# Recognizing a loop-rich site on an Lcl C-terminal domain

A surface built largely from loops presents a binder with mixed chemistry. Aromatic rings, charged side chains and exposed backbone lie close together, and covering the nonpolar parts risks depriving the polar ones of water. This was the problem posed by an Lcl C-terminal domain-containing protein from Moraxellaceae, approached here with a 66-residue minibinder. Nothing was measured in the laboratory: all structures and effects on binding were computational predictions.

Target sequence: MKKLLLLSIAGLMSFSSFADEQVCHPTVQATTPDSRFEILGDGSEVKDTKTNLIWQRCSIGQTWDKTAKTCQGSPKTFASWKEALTETHKLGNGYRLPNVKELQSIVEYKCRPFINKKIFVGYDGDVTDWYFSSTPDVRDNNVFSVNFDKSTTRSVGKLDITNTARAVRSAK

Starting binder sequence: MSEAEKVKKLIEEVKKYGDEFDYDFDDEDFEEQLKKAKTINDLIKFAVEDYGFPGEILWDLLDKIE

Backbone model:
Amino acid sequence: MKKLLLLSIAGLMSFSSFADEQVCHPTVQATTPDSRFEILGDGSEVKDTKTNLIWQRCSIGQTWDKTAKTCQGSPKTFASWKEALTETHKLGNGYRLPNVKELQSIVEYKCRPFINKKIFVGYDGDVTDWYFSSTPDVRDNNVFSVNFDKSTTRSVGKLDITNTARAVRSAK
Amino acid sequence: MSEAEKVKKLIEEVKKYGDEFDYDFDDEDFEEQLKKAKTINDLIKFAVEDYGFPGEILWDLLDKIE
Repeated sequence: MKKLLLLSIAGLMSFSSFADEQVCHPTVQATTPDSRFEILGDGSEVKDTKTNLIWQRCSIGQTWDKTAKTCQGSPKTFASWKEALTETHKLGNGYRLPNVKELQSIVEYKCRPFINKKIFVGYDGDVTDWYFSSTPDVRDNNVFSVNFDKSTTRSVGKLDITNTARAVRSAK
Repeated sequence: MSEAEKVKKLIEEVKKYGDEFDYDFDDEDFEEQLKKAKTINDLIKFAVEDYGFPGEILWDLLDKIE
């Protein structure tokens, strides 16, 4: 049966282990090494010891699984920037949408995608690479967003539908 | 090759990339700040975070000079 042979070929290709692997440049020094972060509580939060910020490890839309130490579900892509501001604030406990400099502070320049995936285990580039910041672009009616696949910051529309968010709070 | 030599070569490749692909790097502030970079990481951070240069392109250019 020719269908069984096609399934065998597809099966070989699906055993590729490259789907989640980051490619790291040997010359670039890690900017967000694992040692920079302190895992807090049930593992859902990390303290960044360089900035004294506390980050959610999951993106908004995901749920922390404290047994598996992973984020369940997919990052939410918002209908608007206003929704992202509202949803991050709803977490309570001082959580908010990060400003653009705070969001840039967790970019990892050594490895692609440009985020520490061991710390920010909720990152899912198959859903989106774009993260809203709380920083308006005062030159127009846009806001700044960070792309962790391209390691770039862009001005995007407030009604752009391709962005998710990661909530942050100050440790003090 | 020294870190200073790598920085200098990467700056040259960034300028060459801009000229070849019609990127606008005529900003006096951008060129002046690039010259201040002491390490590869300094140069990457400034070009990407402050000026919006695509980090994936800097990564590829760096691989080229290695």

In the starting model, the binder's helix 3 lay against target V28, Q29 and Y109, while helix 4 met V23 to H25, R112, F114, K150 and S151. Each mutant was made from, and compared with, the current lead, initially this starting design.

## The margins of the interface

The first mutant combined I40W in helix 3 with F53T in the following loop. Binder I40 had only grazed target V28, and F53 had done the same to target S151. The pair was predicted to be deleterious and was set aside. No reliable bound arrangement emerged, so new contacts could not be assigned. Adding one large ring and removing another may have disturbed the binder's own packing, but neither swap could be singled out.

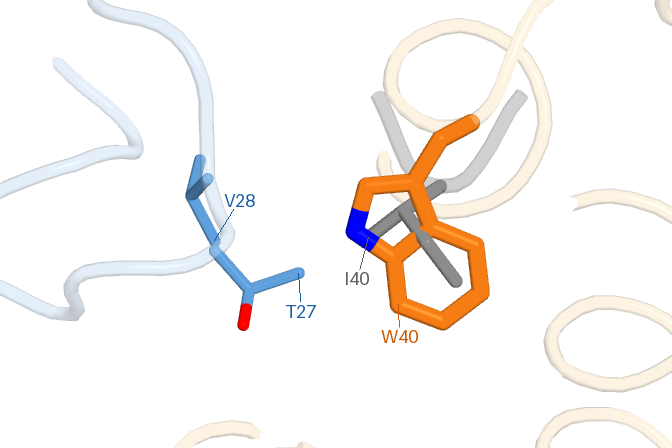
I40W near target T27 and V28, with the mutant laid onto the earlier design's pose, the old side chain gray, the new one orange and target residues blue. The close-ups each come from a single predicted structure, whose polar contacts are dashed; a bond that most other predictions lack is treated as absent in the text.

K45M replaced a helix 3 lysine that had no consistent contact with the target. The predicted effect was neutral, and the lead stayed as it was. Methionine did settle against target Y109, a reasonable partner for a nonpolar chain, but this flexible contact apparently added little.

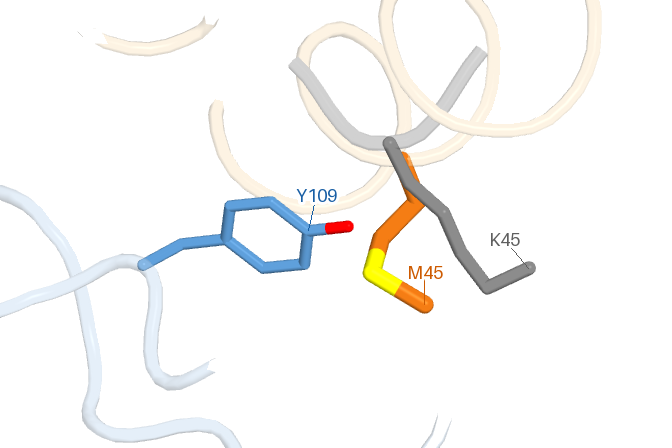
K45M beside target Y109.

## Helix 4 and the binder's tail

D63N removed the charge from a helix 4 residue that only brushed target H25. This swap, too, was predicted to be neutral and was not kept. Asparagine remained just as loosely associated with H25, while binder E56 lost its salt bridge to target K150. The charge at position 63 seemed dispensable.

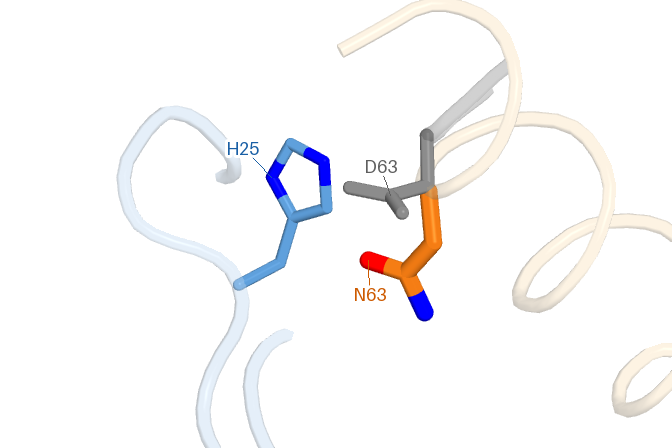
D63N beside target H25.

At the binder's C-terminus, E66L replaced a glutamate at the very fringe of target H25. The calculations indicated a neutral swap, leaving the lead unchanged. Leucine rested against target T27, though a contact made by a mobile chain end may be worth little.

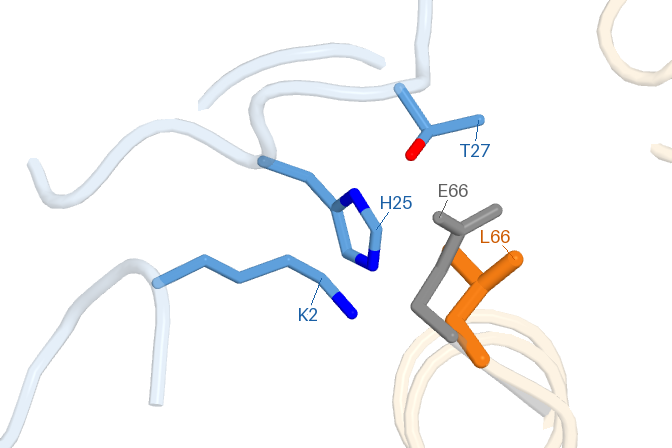
E66L with target K2, H25 and T27.

E66L was then paired with V14T, which altered a helix 1 valine that had no lasting target contact. Together they were predicted to be neutral, and neither was retained. Binder T14 stayed out of the interface and L66 again met target T27, consistent with the result for leucine alone.

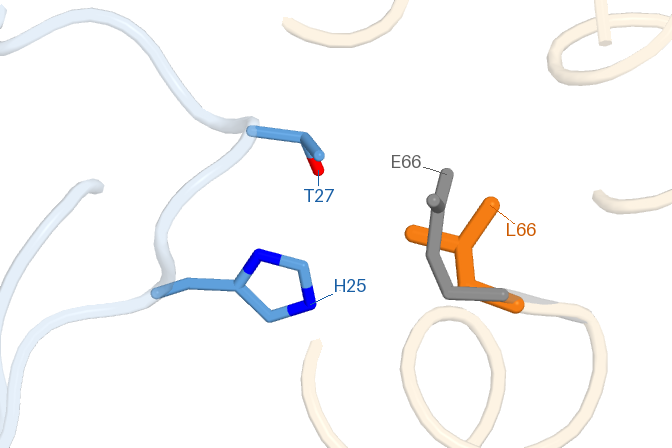
E66L near target H25 and T27 in the double mutant.

E56M changed a more involved helix 4 residue. The glutamate had formed salt bridges with target R112 and K150, packed against F114 and K150, and hydrogen-bonded to K150 backbone to backbone, while sitting near the like charge of D149. The prediction was neutral, and E56 stayed. Methionine kept the backbone bond and lay against R112, F114 and K150. Nonpolar contact and relief from repulsion may have offset the lost salt bridges.

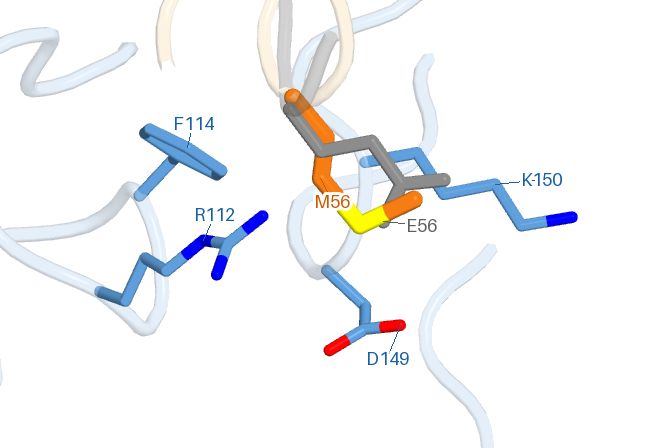
E56M among target R112, F114, D149 and K150.

## Around the target's Y109

N41I was combined with G52Q. Binder N41, in helix 3, had rested on target Q29 and hydrogen-bonded to its backbone, whereas the loop residue G52 had skimmed target T152 and R154. The mutant was predicted to be neutral and was dropped. I41 gave up the bond and met target T31, while Q52 made only glancing contact with F144, T153 and R154. Binder K45 reached target Y109 but also neared the like charge of target K50, and binder I44 left target V28. These gains and losses may have cancelled.

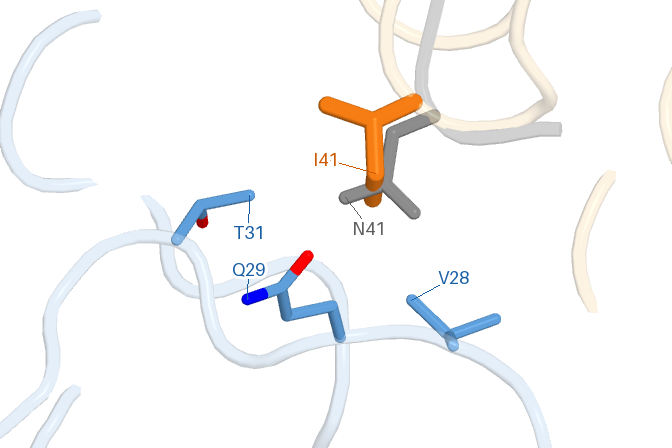
N41I with target V28, Q29 and T31.

V48N put an amide in place of a helix 3 valine that had packed against target Y109. It was predicted to be beneficial, and the mutant became the current lead. Asparagine preserved that packing and added hydrogen bonds to target Y109 and S151, including the serine's backbone. Nearby, binder K45 came onto Y109, although E49 lost its bond to that tyrosine and W59 lost contact with target V23. An amide can both donate and accept hydrogen bonds, so it probably satisfied polar groups that valine could only cover.

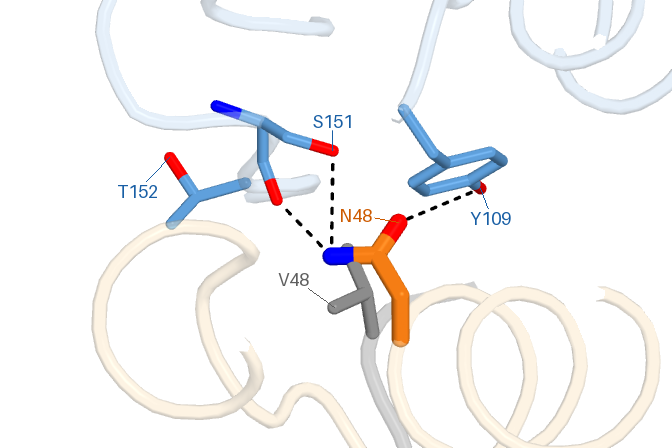
V48N with target Y109, S151 and T152.

E49Q altered the next binder residue, which now lay against target Q104. A neutral effect was predicted, so the lead retained glutamate. Glutamine kept the Q104 contact and restored a hydrogen bond to target Y109, apparently too little to matter in this background.

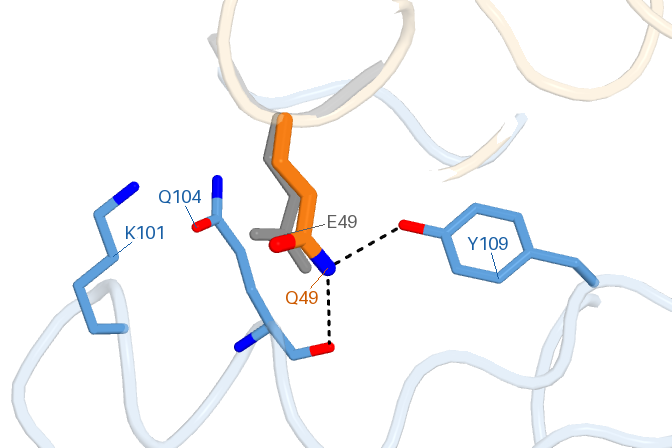
E49Q with target K101, Q104 and Y109.

G55A added a methyl group at the start of helix 4, where glycine had formed a backbone-to-backbone hydrogen bond with target K150. The swap was carried forward, its predicted effect being beneficial. Alanine held that bond and also packed against target Y109 and F114. The methyl probably filled a small space by the rings, and alanine's preference for helices may have helped.

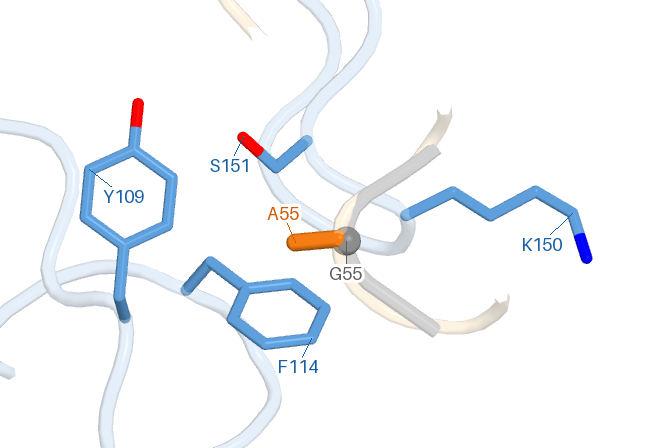
G55A with target Y109, F114, K150 and S151.

The next mutant joined K45I to E49Q in helix 3, where K45 had been lying on target Y109 and E49 on target Q104. This combination was predicted to be beneficial and became the current lead. I45 packed against Y109, while Q49 stayed on Q104 and hydrogen-bonded to its backbone and to Y109. Isoleucine may offer the ring a firmer surface than lysine or methionine. However, it was never tested alone, and E49Q had been neutral in an earlier lead, so the gain could have required both.

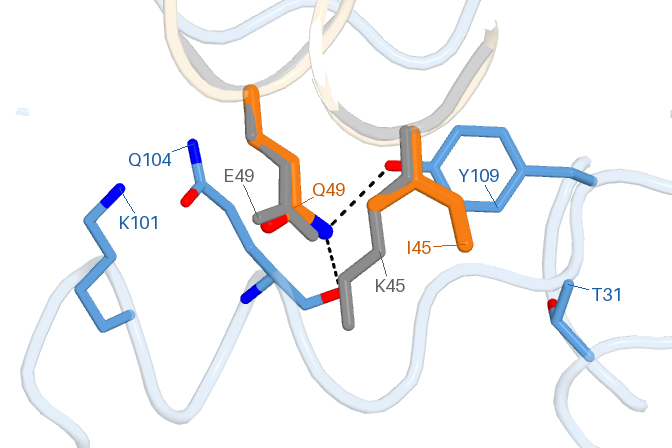
K45I and E49Q with target T31, K101, Q104 and Y109.

## The flanks and the connecting loop

D63H replaced the helix 4 aspartate, which in the current lead hydrogen-bonded to target H25. The prediction was deleterious, and D63 remained. Histidine packed against H25 without making the bond. Given that asparagine had been tolerated, the ring's bulk or geometry was a likelier cause than the loss of charge.

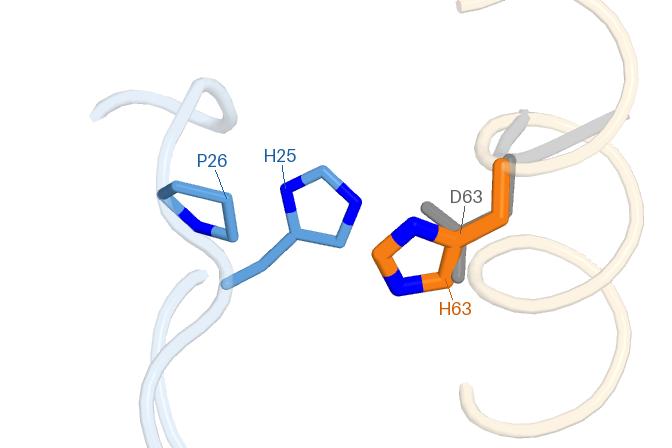
D63H beside target H25 and P26.

Q49F was tested with E66D. Binder Q49 had been resting on target Q104 and bonding to its backbone and to Y109, while E66 now both touched and hydrogen-bonded to target T27. The mutant was predicted to be strongly deleterious and was discarded. F49 lay against target K101 and Q104 without hydrogen bonds, and D66 kept the bond to T27 but not the packing. Binder P54 also left target T152, and A55 lost its backbone bond to target K150. A phenyl ring that left polar partners unsatisfied was a plausible cause, though the shortened tail residue could have contributed.

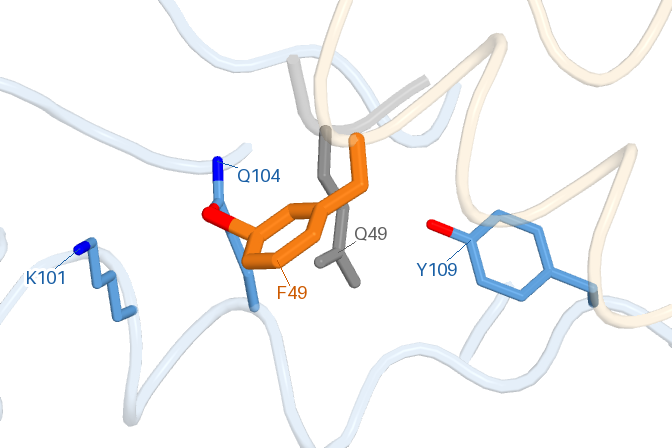
Q49F with target K101, Q104 and Y109.

G52A changed a glycine in the loop between helices 3 and 4 that by now had no stable target contact. Its effect was predicted to be neutral, and it was not adopted. Alanine just reached target T152 and T153. Backbone bonds appeared from binder A55 to target S151 and from E56 to target K150, and the contacts did not explain why these brought no gain.

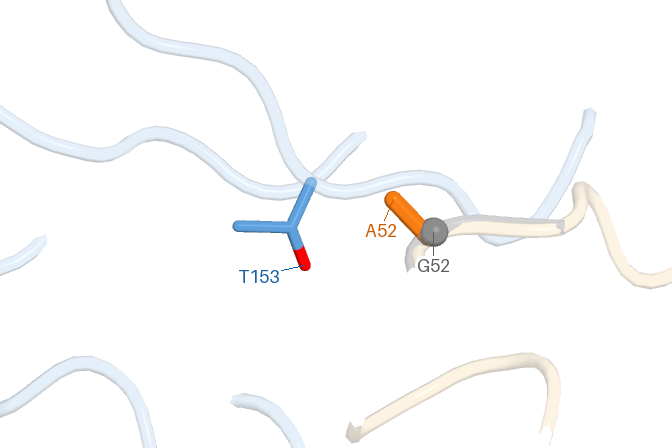
G52A beside target T153.

F30L and P54S were introduced together. Binder F30, in helix 2, had made no regular target contact, and the loop residue P54 had rested on target T152. Predicted to be beneficial, this mutant took over as the current lead. L30 remained outside the interface, while S54 packed against target K150. Binder E56 gained a backbone bond to K150 and lost contact with target F114. Removing proline may have let the loop settle, but G52A had produced that same bond without benefit, and L30 might have acted through the binder's fold. Neither swap could take sole credit.

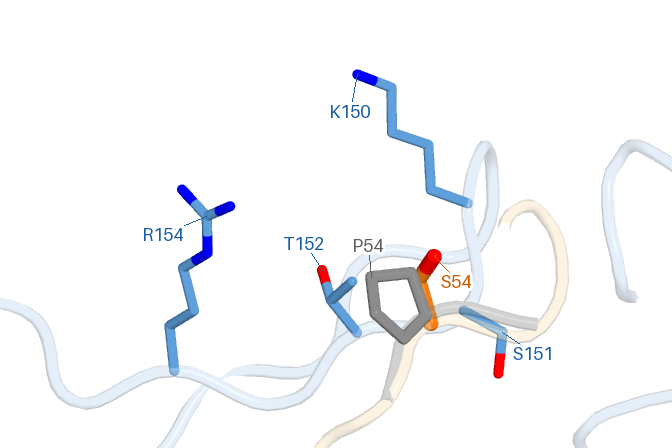
P54S with target K150, S151, T152 and R154.

## The face of helix 4

D63N was revisited alongside E66M. Binder D63 had hydrogen-bonded to target H25, and E66 had bonded to and packed against target T27. The pair gave a neutral prediction, and the lead stood. N63 preserved the bond to H25, while M66 kept only the packing on T27. Neither negative charge seemed essential.

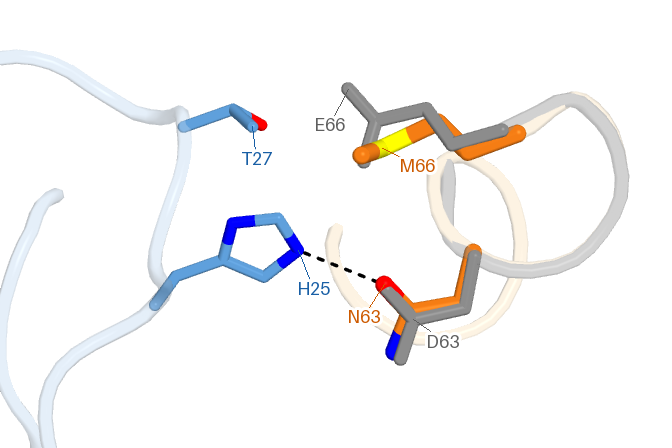
D63N and E66M with target H25 and T27.

W59Y was combined with E66Y, which replaced the same glutamate on target T27. Binder W59 had spread across target C24, H25, K110, C111, R112 and F114 and hydrogen-bonded to the backbone of Y109. The predicted effect was strongly deleterious, and both swaps were rejected. Y59 bonded to the backbone of Y109, K110 and C111 but packed only against H25 and F114, while Y66 preserved both kinds of contact with T27. Loss of the broad indole surface was the likelier cause, uncompensated by extra hydrogen bonds, although W59Y was not tested alone.

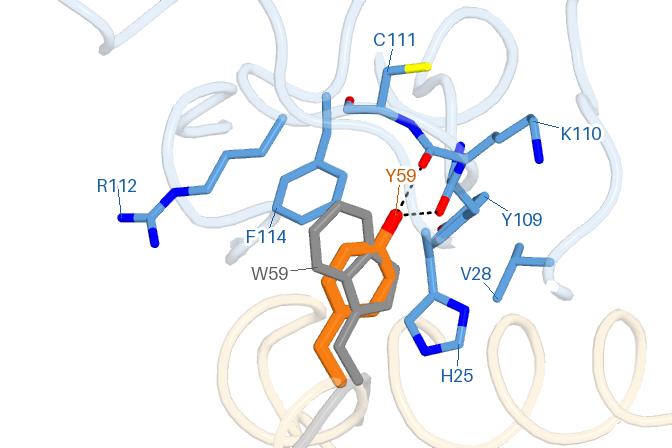
W59Y among target H25, V28, Y109, K110, C111, R112 and F114.

## The assembled interface

The best design carried F30L, K45I, V48N, E49Q, P54S and G55A. It was predicted to be far better than the starting binder, and its interface was modelled with confidence.

Final binder sequence: MSEAEKVKKLIEEVKKYGDEFDYDFDDEDLEEQLKKAKTINDLIIFANQDYGFSAEILWDLLDKIE

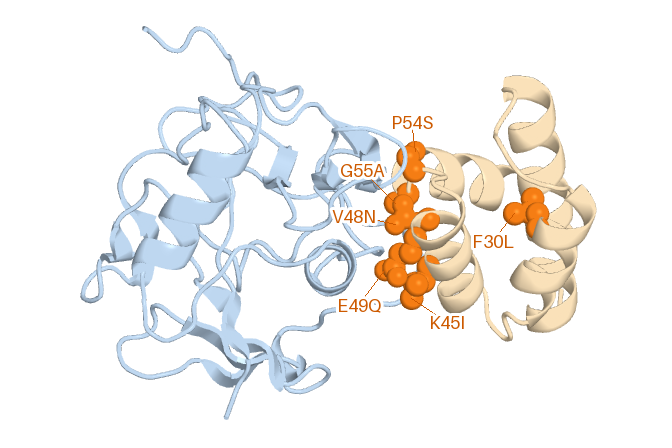
The final complex, with the target pale blue, the binder pale orange and side chains that differ from the start shown as orange spheres.

The predictions favored surrounding target Y109 with both nonpolar and polar partners. Binder I44, I45 and A55 supplied the packing, while amides at 48 and 49 linked the tyrosine to target S151 and Q104. Asparagine at 48 and alanine at 55 had the clearest support, each having helped alone. Isoleucine at 45 was favored together with Q49, and serine at 54 together with L30.

On helix 4, the models favored tryptophan at 59 across the patch running from target C24 and H25 to F114, backbone bonds from binder 55 and 56 to target K150, and a small hydrogen-bonding side chain at 63 for target H25. Binder E56 paired with target R112, although methionine had served equally well in the starting design. At the edges, binder N41 bonded to the backbone of target Q29, D50 formed a salt bridge with target K101, and position 66 tolerated leucine or methionine beside target T27.

The predictions argued against histidine at 63 and, on the evidence of double mutants, against phenylalanine at 49, tyrosine at 59 and the pairing of I40W with F53T. They favored keeping the binder's large central tryptophan and fitting modest side chains closely to the target's rings and exposed backbone.